Nanobody mutants against a HigA-family antidote protein

Target, a bacterial addiction module antidote protein of the HigA family: MIHEPLHPGEIIKELCINATGLTVTQVAKKLGVDRTTFSRLINGHAGISPEMAVRLSIALETPAAMWMNLQRDFDLYKAEKRRKKLRVEKITQAAA

Starting nanobody, numbered sequentially along the chain: EVQLVESGGGLVQPGGSLRLSCAASGRTSRTLAMGWFRQAPGQEREFVALIDLILGRTDYSDSAKGRFTISRDNAKNTVYLQMNSLKPEDTGVYFCAASRKLSRDMDYWGQGTQVTVSS

Here is the predicted structure of the unmutated complex.
Amino acid sequence: MIHEPLHPGEIIKELCINATGLTVTQVAKKLGVDRTTFSRLINGHAGISPEMAVRLSIALETPAAMWMNLQRDFDLYKAEKRRKKLRVEKITQAAA
Amino acid sequence: EVQLVESGGGLVQPGGSLRLSCAASGRTSRTLAMGWFRQAPGQEREFVALIDLILGRTDYSDSAKGRFTISRDNAKNTVYLQMNSLKPEDTGVYFCAASRKLSRDMDYWGQGTQVTVSS
Repeated sequence: MIHEPLHPGEIIKELCINATGLTVTQVAKKLGVDRTTFSRLINGHAGISPEMAVRLSIALETPAAMWMNLQRDFDLYKAEKRRKKLRVEKITQAAA
Repeated sequence: EVQLVESGGGLVQPGGSLRLSCAASGRTSRTLAMGWFRQAPGQEREFVALIDLILGRTDYSDSAKGRFTISRDNAKNTVYLQMNSLKPEDTGVYFCAASRKLSRDMDYWGQGTQVTVSS
């Protein structure tokens, strides 16, 4: 059963801003990215890129794959909500 | 919504150990923290331990530090509280709780499991 996941940016905001008291600017500097890039991520306007996943893994001492899995789950959830609107036919092989 | 079911409570002698379990089900994908609280009769519910479900970072009350360990099994959506060196003062109902934030402000509560430390 798949439940609505948080946008990965909300999780990052909780871990990096709300839990630490650091500013967006301070965290962006620690991650080595533009403030705007980080702001878009935590506000849900951008997803976690593989490079960002590596940066987060270094900064938060996590596996980089964890961040990619969070993004994957969020993206798949959104796509699955549109399942009934997709026009797709089964791909079958010719009978042997 | 999230359902939380505690187990592992019971009667134990002073100095003994217990391991509490909390199984989470339902809409758990939005949960960022789980924890344990306890309540003695006539007292307010008090914080015992918290674990963040993303980083695995733990937080303990002063009374729990050094004696209690919170841990998790994300594959089973289960959180544990290992309680060692139990004292009569640890007696109470232990509640599992879960939050959609990394804070002690909990959104969901279990029904509680009784822990009694007595001769």

All structures and binding effects described here were computed, not measured in a laboratory.

Mutant 1. On this prediction, p.Leu32Ile + p.Leu102Glu would make binding weaker than that of the starting nanobody, the first template. The swaps reshaped a CDR1 side chain and put a charge in CDR3. Neither design docked convincingly, so contacts could not explain the decline.

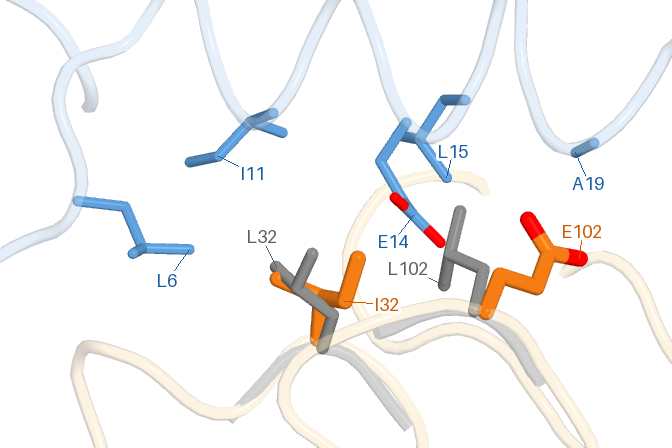
The p.Leu32Ile + p.Leu102Glu sites near target Leu6, Ile11, Glu14 and Leu15, with old side chains gray, new ones orange and target residues blue. Each close-up shows one of several predicted models, with close polar atoms joined by dashes; the description keeps to bonds found in a majority of the models.

Mutant 2. As a variant of the template, p.Arg30Val + p.Ile54Val was a weaker predicted binder. It removed a CDR1 charge and shortened a hydrophobic CDR2 side chain. Again there was no reliable pose to interpret.

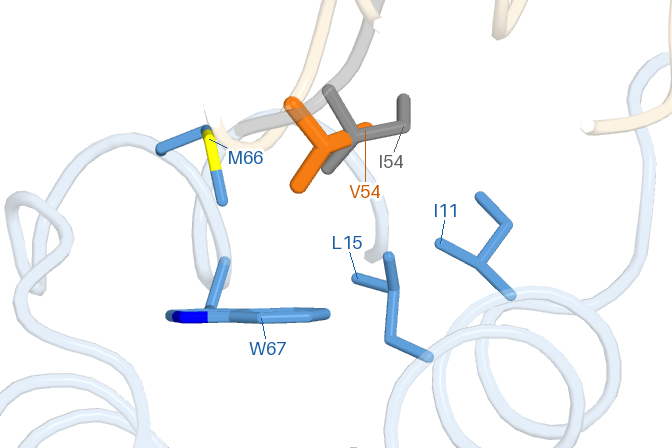
The p.Ile54Val swap near target Ile11, Leu15, Met66 and Trp67.

Mutant 3. The p.Leu32Met + p.Ile54Tyr variant showed improved predicted binding and became the template. A credible pose emerged, with binder Met32 against target Leu6, Ile11 and Glu14, and binder Tyr54 against target Ile11 and Leu70. A flexible methionine and a broad ring plausibly suited this largely hydrophobic, helical surface, though their contributions were not separated.

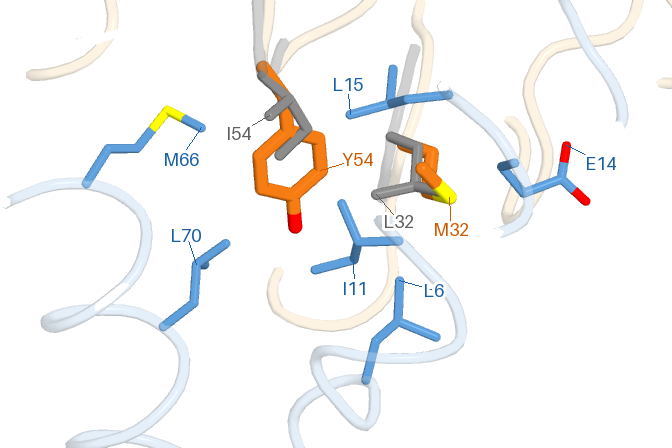
The p.Leu32Met + p.Ile54Tyr swaps with target Leu6, Ile11, Glu14 and Leu70.

Mutant 4. With p.Gly26Asp + p.Ser29Gly built in, the target was predicted to find the nanobody an essentially unchanged partner, and the template stayed. In CDR1, Asp26 lost glycine's faint contact with target His3. Gly29 gave up serine's hydrogen bond to the target Glu4 backbone and only grazed target Leu6. Those contacts apparently mattered little in this pose.

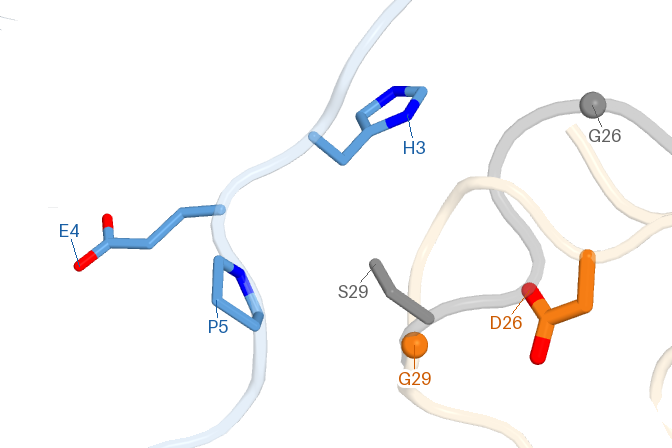
The p.Gly26Asp + p.Ser29Gly swaps beside target His3, Glu4 and Pro5.

Mutant 5. Our model estimated that p.Arg30Val + p.Leu102Phe diminished binding. Binder Arg30 had rested on target Leu6, and binder Leu102 on target Glu14 and Leu15, but the mutant had no dependable pose. Valine may have been too short, or phenylalanine too bulky.

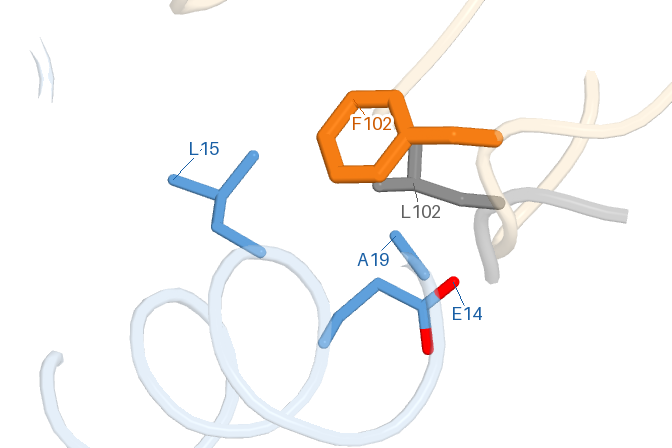
The p.Leu102Phe swap near target Glu14, Leu15 and Ala19.

Mutant 6. On this prediction, p.Gly26Leu + p.Leu102Lys would weaken binding. The pose became uncertain. Binder Gly26 had only brushed target His3, so losing Leu102's nonpolar packing was the likelier cause, even though lysine might have paired with target Glu14.

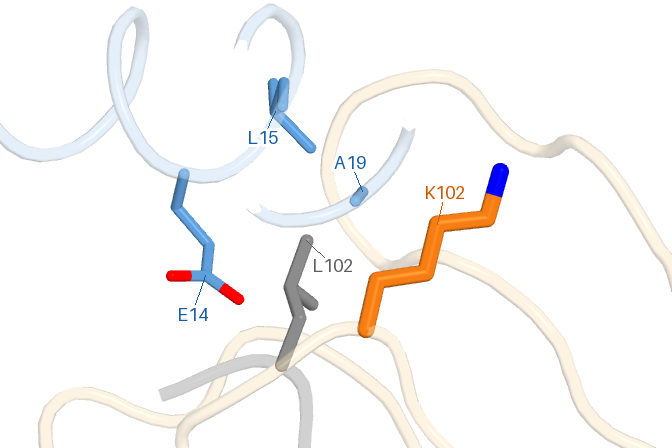
The p.Leu102Lys swap near target Glu14, Leu15 and Ala19.

Mutant 7. Relative to the template, p.Gly26Leu + p.Thr31Phe was a stronger predicted binder and replaced it. Leu26 packed against target Ile2, a good hydrophobic match, while Phe31 skimmed target Leu6 where threonine had made no steady contact. The pose also shifted. Binder Ser29 traded its bond to target Glu4 for a backbone-to-backbone hydrogen bond with Leu6. Binder Arg30 moved from target Leu6 to Pro5 and bonded to the His3 backbone, and binder Arg27 left target His3. The gain may have reflected this wider rearrangement.

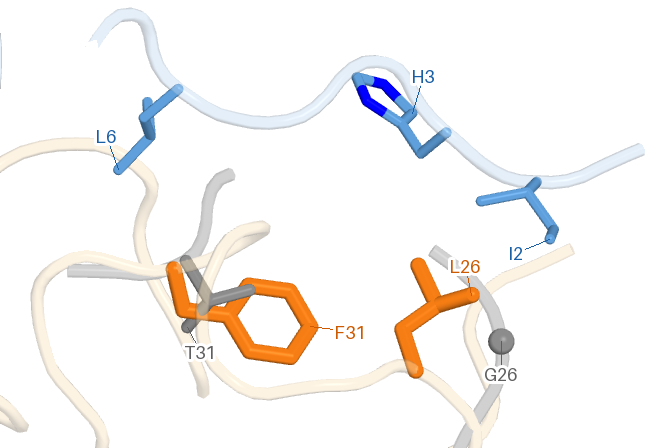
The p.Gly26Leu + p.Thr31Phe swaps near target Ile2, His3 and Leu6, with the old binder laid onto the new pose.

Mutant 8. The p.Arg30Trp + p.Asp105Asn variant showed greatly improved predicted binding and became the template. Trp30 gave up arginine's hydrogen bond to target His3 but spread across target Ile2, His3, Glu4, Pro5 and Tyr77. Its large, flat ring seemed well suited to covering the N-terminal loop while reaching a helix. Position 105 in CDR3 made no steady contact before or after, although removing its charge could have helped indirectly.

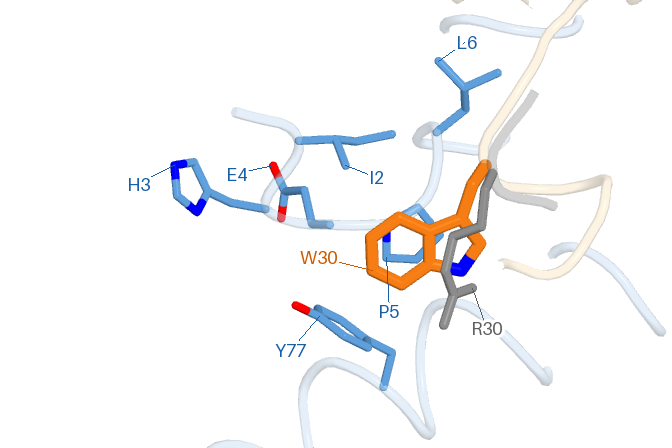
The p.Arg30Trp swap with target Ile2 through Leu6 and Tyr77.

Mutant 9. Given p.Leu26Tyr + p.Asp52Arg, the target was predicted to find the nanobody a much looser partner. No trustworthy pose remained. Tyrosine may have fitted target Ile2 less well than leucine, or the long, positive Arg52 may have disturbed CDR2 where aspartate had just reached target Leu15.

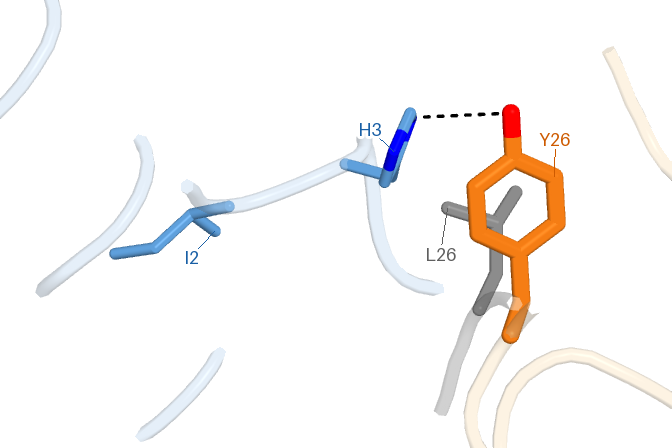
The p.Leu26Tyr swap near target Ile2 and His3.

Mutant 10. Our model estimated that p.Tyr54Ser + p.Arg100Pro sharply diminished binding. The mutant could not be placed with confidence. Binder Tyr54 had covered target Ile11, Leu15 and Leu70, a patch probably too broad for serine. In CDR3, Arg100 had packed against target Ile2 and Leu6 and hydrogen-bonded to the Glu4 backbone, whereas proline has no donor and restricts the loop.

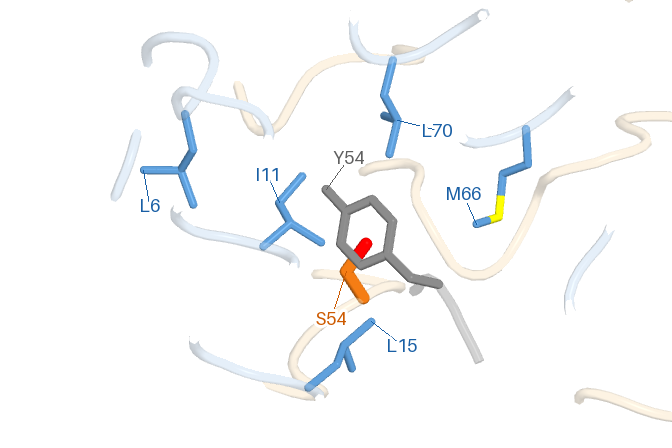
The p.Tyr54Ser swap near target Ile11, Leu15 and Leu70.

Mutant 11. On this prediction, p.Trp30His + p.Phe31Leu would make binding much weaker. The smaller His30 retained only target His3, and Leu31 lost phenylalanine's light contacts with target Ile2 and Leu6. Binder Arg27 also lost a salt bridge to target Asp73, and binder Arg100 released target Ile2 and Glu4. The large CDR1 rings may therefore have steadied other contacts.

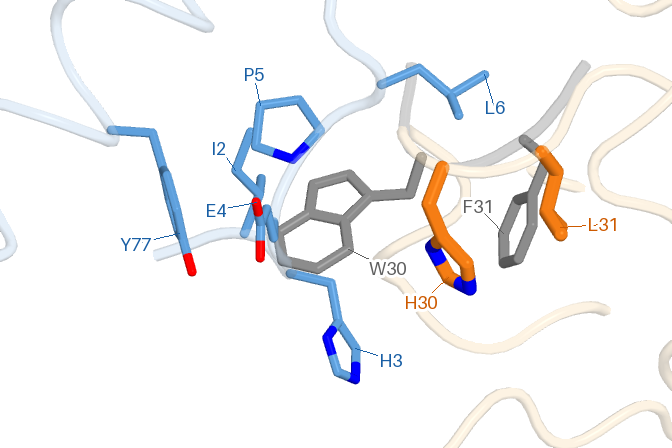
The p.Trp30His + p.Phe31Leu swaps with target Ile2 through Leu6 and Tyr77.

Mutant 12. As a variant of the template, p.Ser29Arg + p.Tyr54Ala was a far weaker predicted binder. Docking was inconclusive. Alanine removed the ring covering the target's hydrophobic patch, and a bulky Arg29 may have hindered the close backbone pairing that serine made with target Leu6.

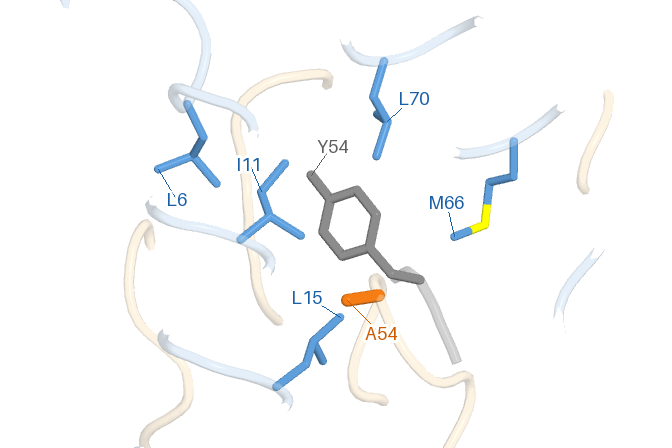
The p.Tyr54Ala swap near target Ile11, Leu15 and Leu70, with the variant laid onto the earlier design's pose.

Mutant 13. The p.Phe31Tyr + p.Lys101Asn variant showed greatly reduced predicted binding. In CDR3, the short, neutral Asn101 scarcely reached target Glu14, where lysine had both packed and formed a salt bridge. Tyr31 still grazed target Leu6, but it and binder Trp30, Arg100 and Tyr108 all lost target Ile2. New packing of binder Leu26 on target His3 evidently did not compensate.

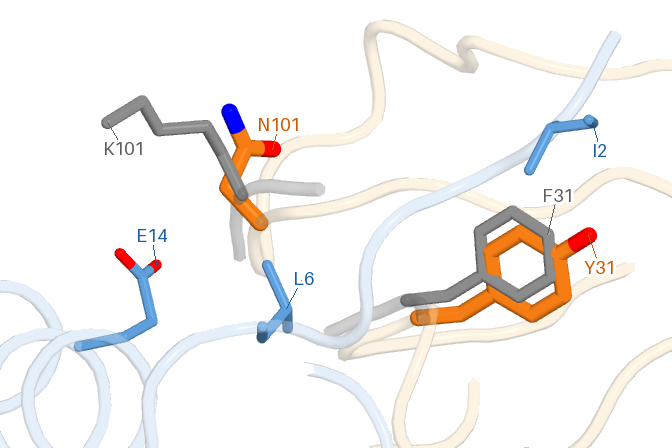
The p.Phe31Tyr + p.Lys101Asn swaps with target Ile2, Leu6 and Glu14.

Mutant 14. With p.Trp30Tyr + p.Arg57Phe introduced, the target was expected to find the nanobody a far looser partner. There was no convincing pose. Arg57 in CDR2 had held no steady contact, so suspicion fell on position 30, where tyrosine, like histidine, offered less ring surface than tryptophan.

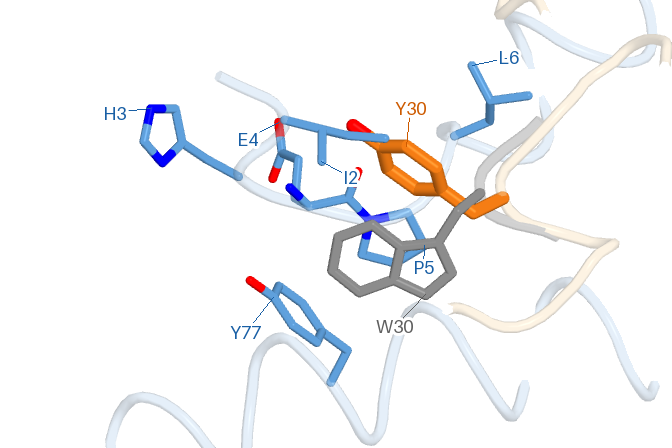
The p.Trp30Tyr swap near target Ile2 through Leu6 and Tyr77, with the variant laid onto the earlier design's pose.

Mutant 15. Our model estimated that p.Met32Ile + p.Arg100Tyr greatly diminished binding. The shorter, branched Ile32 kept target Leu6 and Glu14 but missed Ile11 and Leu15. Tyr100 kept target Leu6 but lost Ile2 and the Glu4 hydrogen bond. Binder Trp30 and Tyr108 also left target Ile2, and binder Lys101 lost its salt bridge. Reach and flexibility may have mattered at both sites.

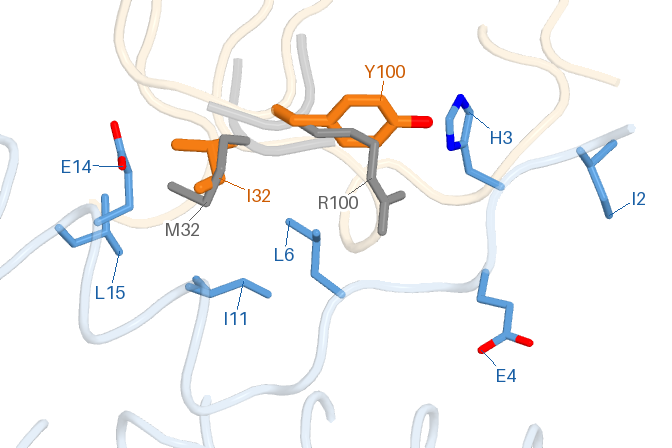
The p.Met32Ile + p.Arg100Tyr swaps with target Ile2, Glu4, Leu6, Ile11, Glu14 and Leu15.

Mutant 16. On this prediction, p.Leu55Pro + p.Arg100Lys would weaken binding severely. No pose was well supported. Proline removed the CDR2 leucine lying against target Leu15 and Leu60 and may have bent the loop. Lysine preserved the charge at 100, but not the flat guanidinium group that may have suited the target's Glu4 backbone.

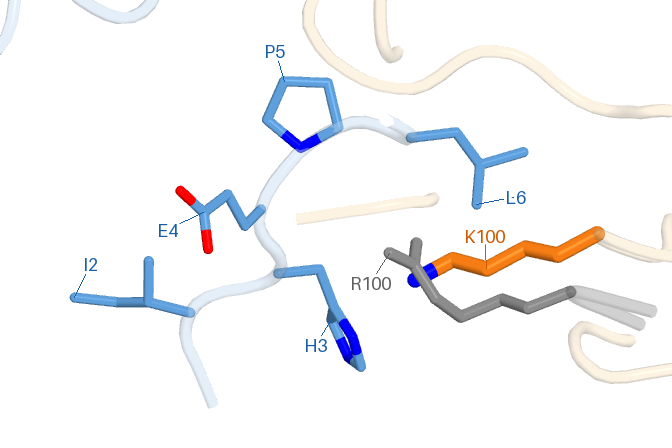
The p.Arg100Lys swap near target Ile2 through Leu6.

Mutant 17. Against the template, p.Tyr54Gln + p.Leu102Ala was a much weaker predicted binder. The pose was again unreliable. Polar glutamine was probably a poor cover for target Ile11, Leu15 and Leu70. Binder Leu102 had packed against target Glu14 and Leu15 while its backbone bonded to Glu14, and alanine offered little surface for that packing.

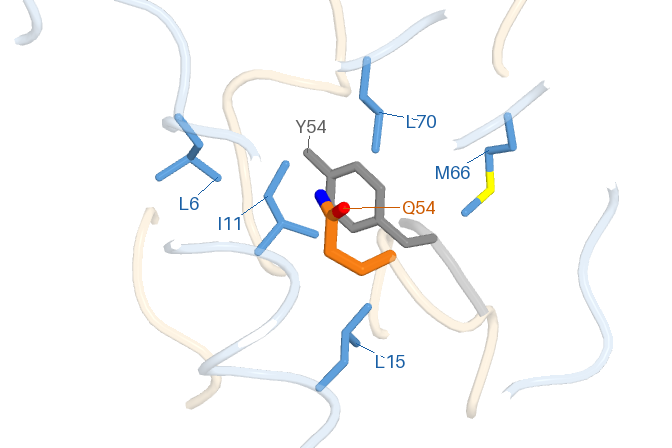
The p.Tyr54Gln swap near target Ile11, Leu15 and Leu70, with the variant laid onto the earlier design's pose.

Mutant 8 was the best overall, carrying p.Gly26Leu + p.Arg30Trp + p.Thr31Phe + p.Leu32Met + p.Ile54Tyr + p.Asp105Asn. Its predicted binding far exceeded that of the start, with moderate confidence in the interface.

Final nanobody: EVQLVESGGGLVQPGGSLRLSCAASLRTSWFMAMGWFRQAPGQEREFVALIDLYLGRTDYSDSAKGRFTISRDNAKNTVYLQMNSLKPEDTGVYFCAASRKLSRNMDYWGQGTQVTVSS

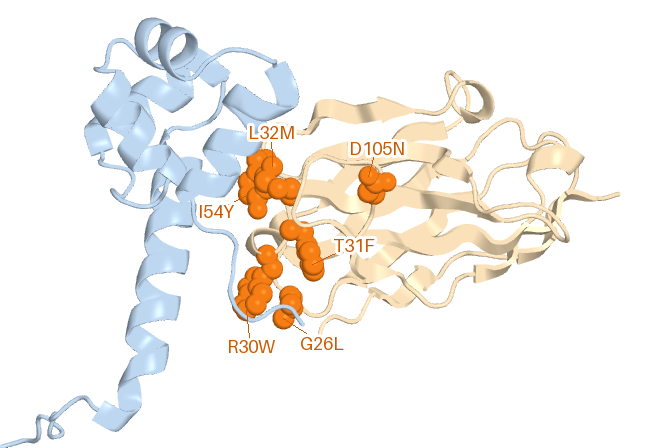
The final complex, with the target pale blue, the binder pale orange and side chains differing from the start as orange spheres.

At the target's N-terminal loop, the predictions favored broad packing and backbone hydrogen bonds. Binder Trp30 covered the loop, Ser29 paired with target Leu6, and Arg100 bonded to target Glu4. Binder Val2, Leu26, Trp30, Arg100 and Tyr108 gathered around target Ile2, with Phe31 at its edge.

On the helices, they favored sizeable hydrophobic side chains: flexible Met32, aromatic Tyr54, and Leu55 and Leu102 on the binder, together covering target Ile11, Leu15, Leu60 and Leu70. Positive charges suited the acidic residues, with binder Lys101 meeting target Glu14 and binder Arg27 meeting target Asp73, albeit close to the like-charged target Arg72.

The predictions disfavored designs with smaller rings at binder position 30, small or polar residues at 54, a neutral residue at 101, prolines at 55 or 100, or any tested replacement of Arg100 or Leu102. Because every mutant paired two swaps, these preferences for individual positions remained inferences.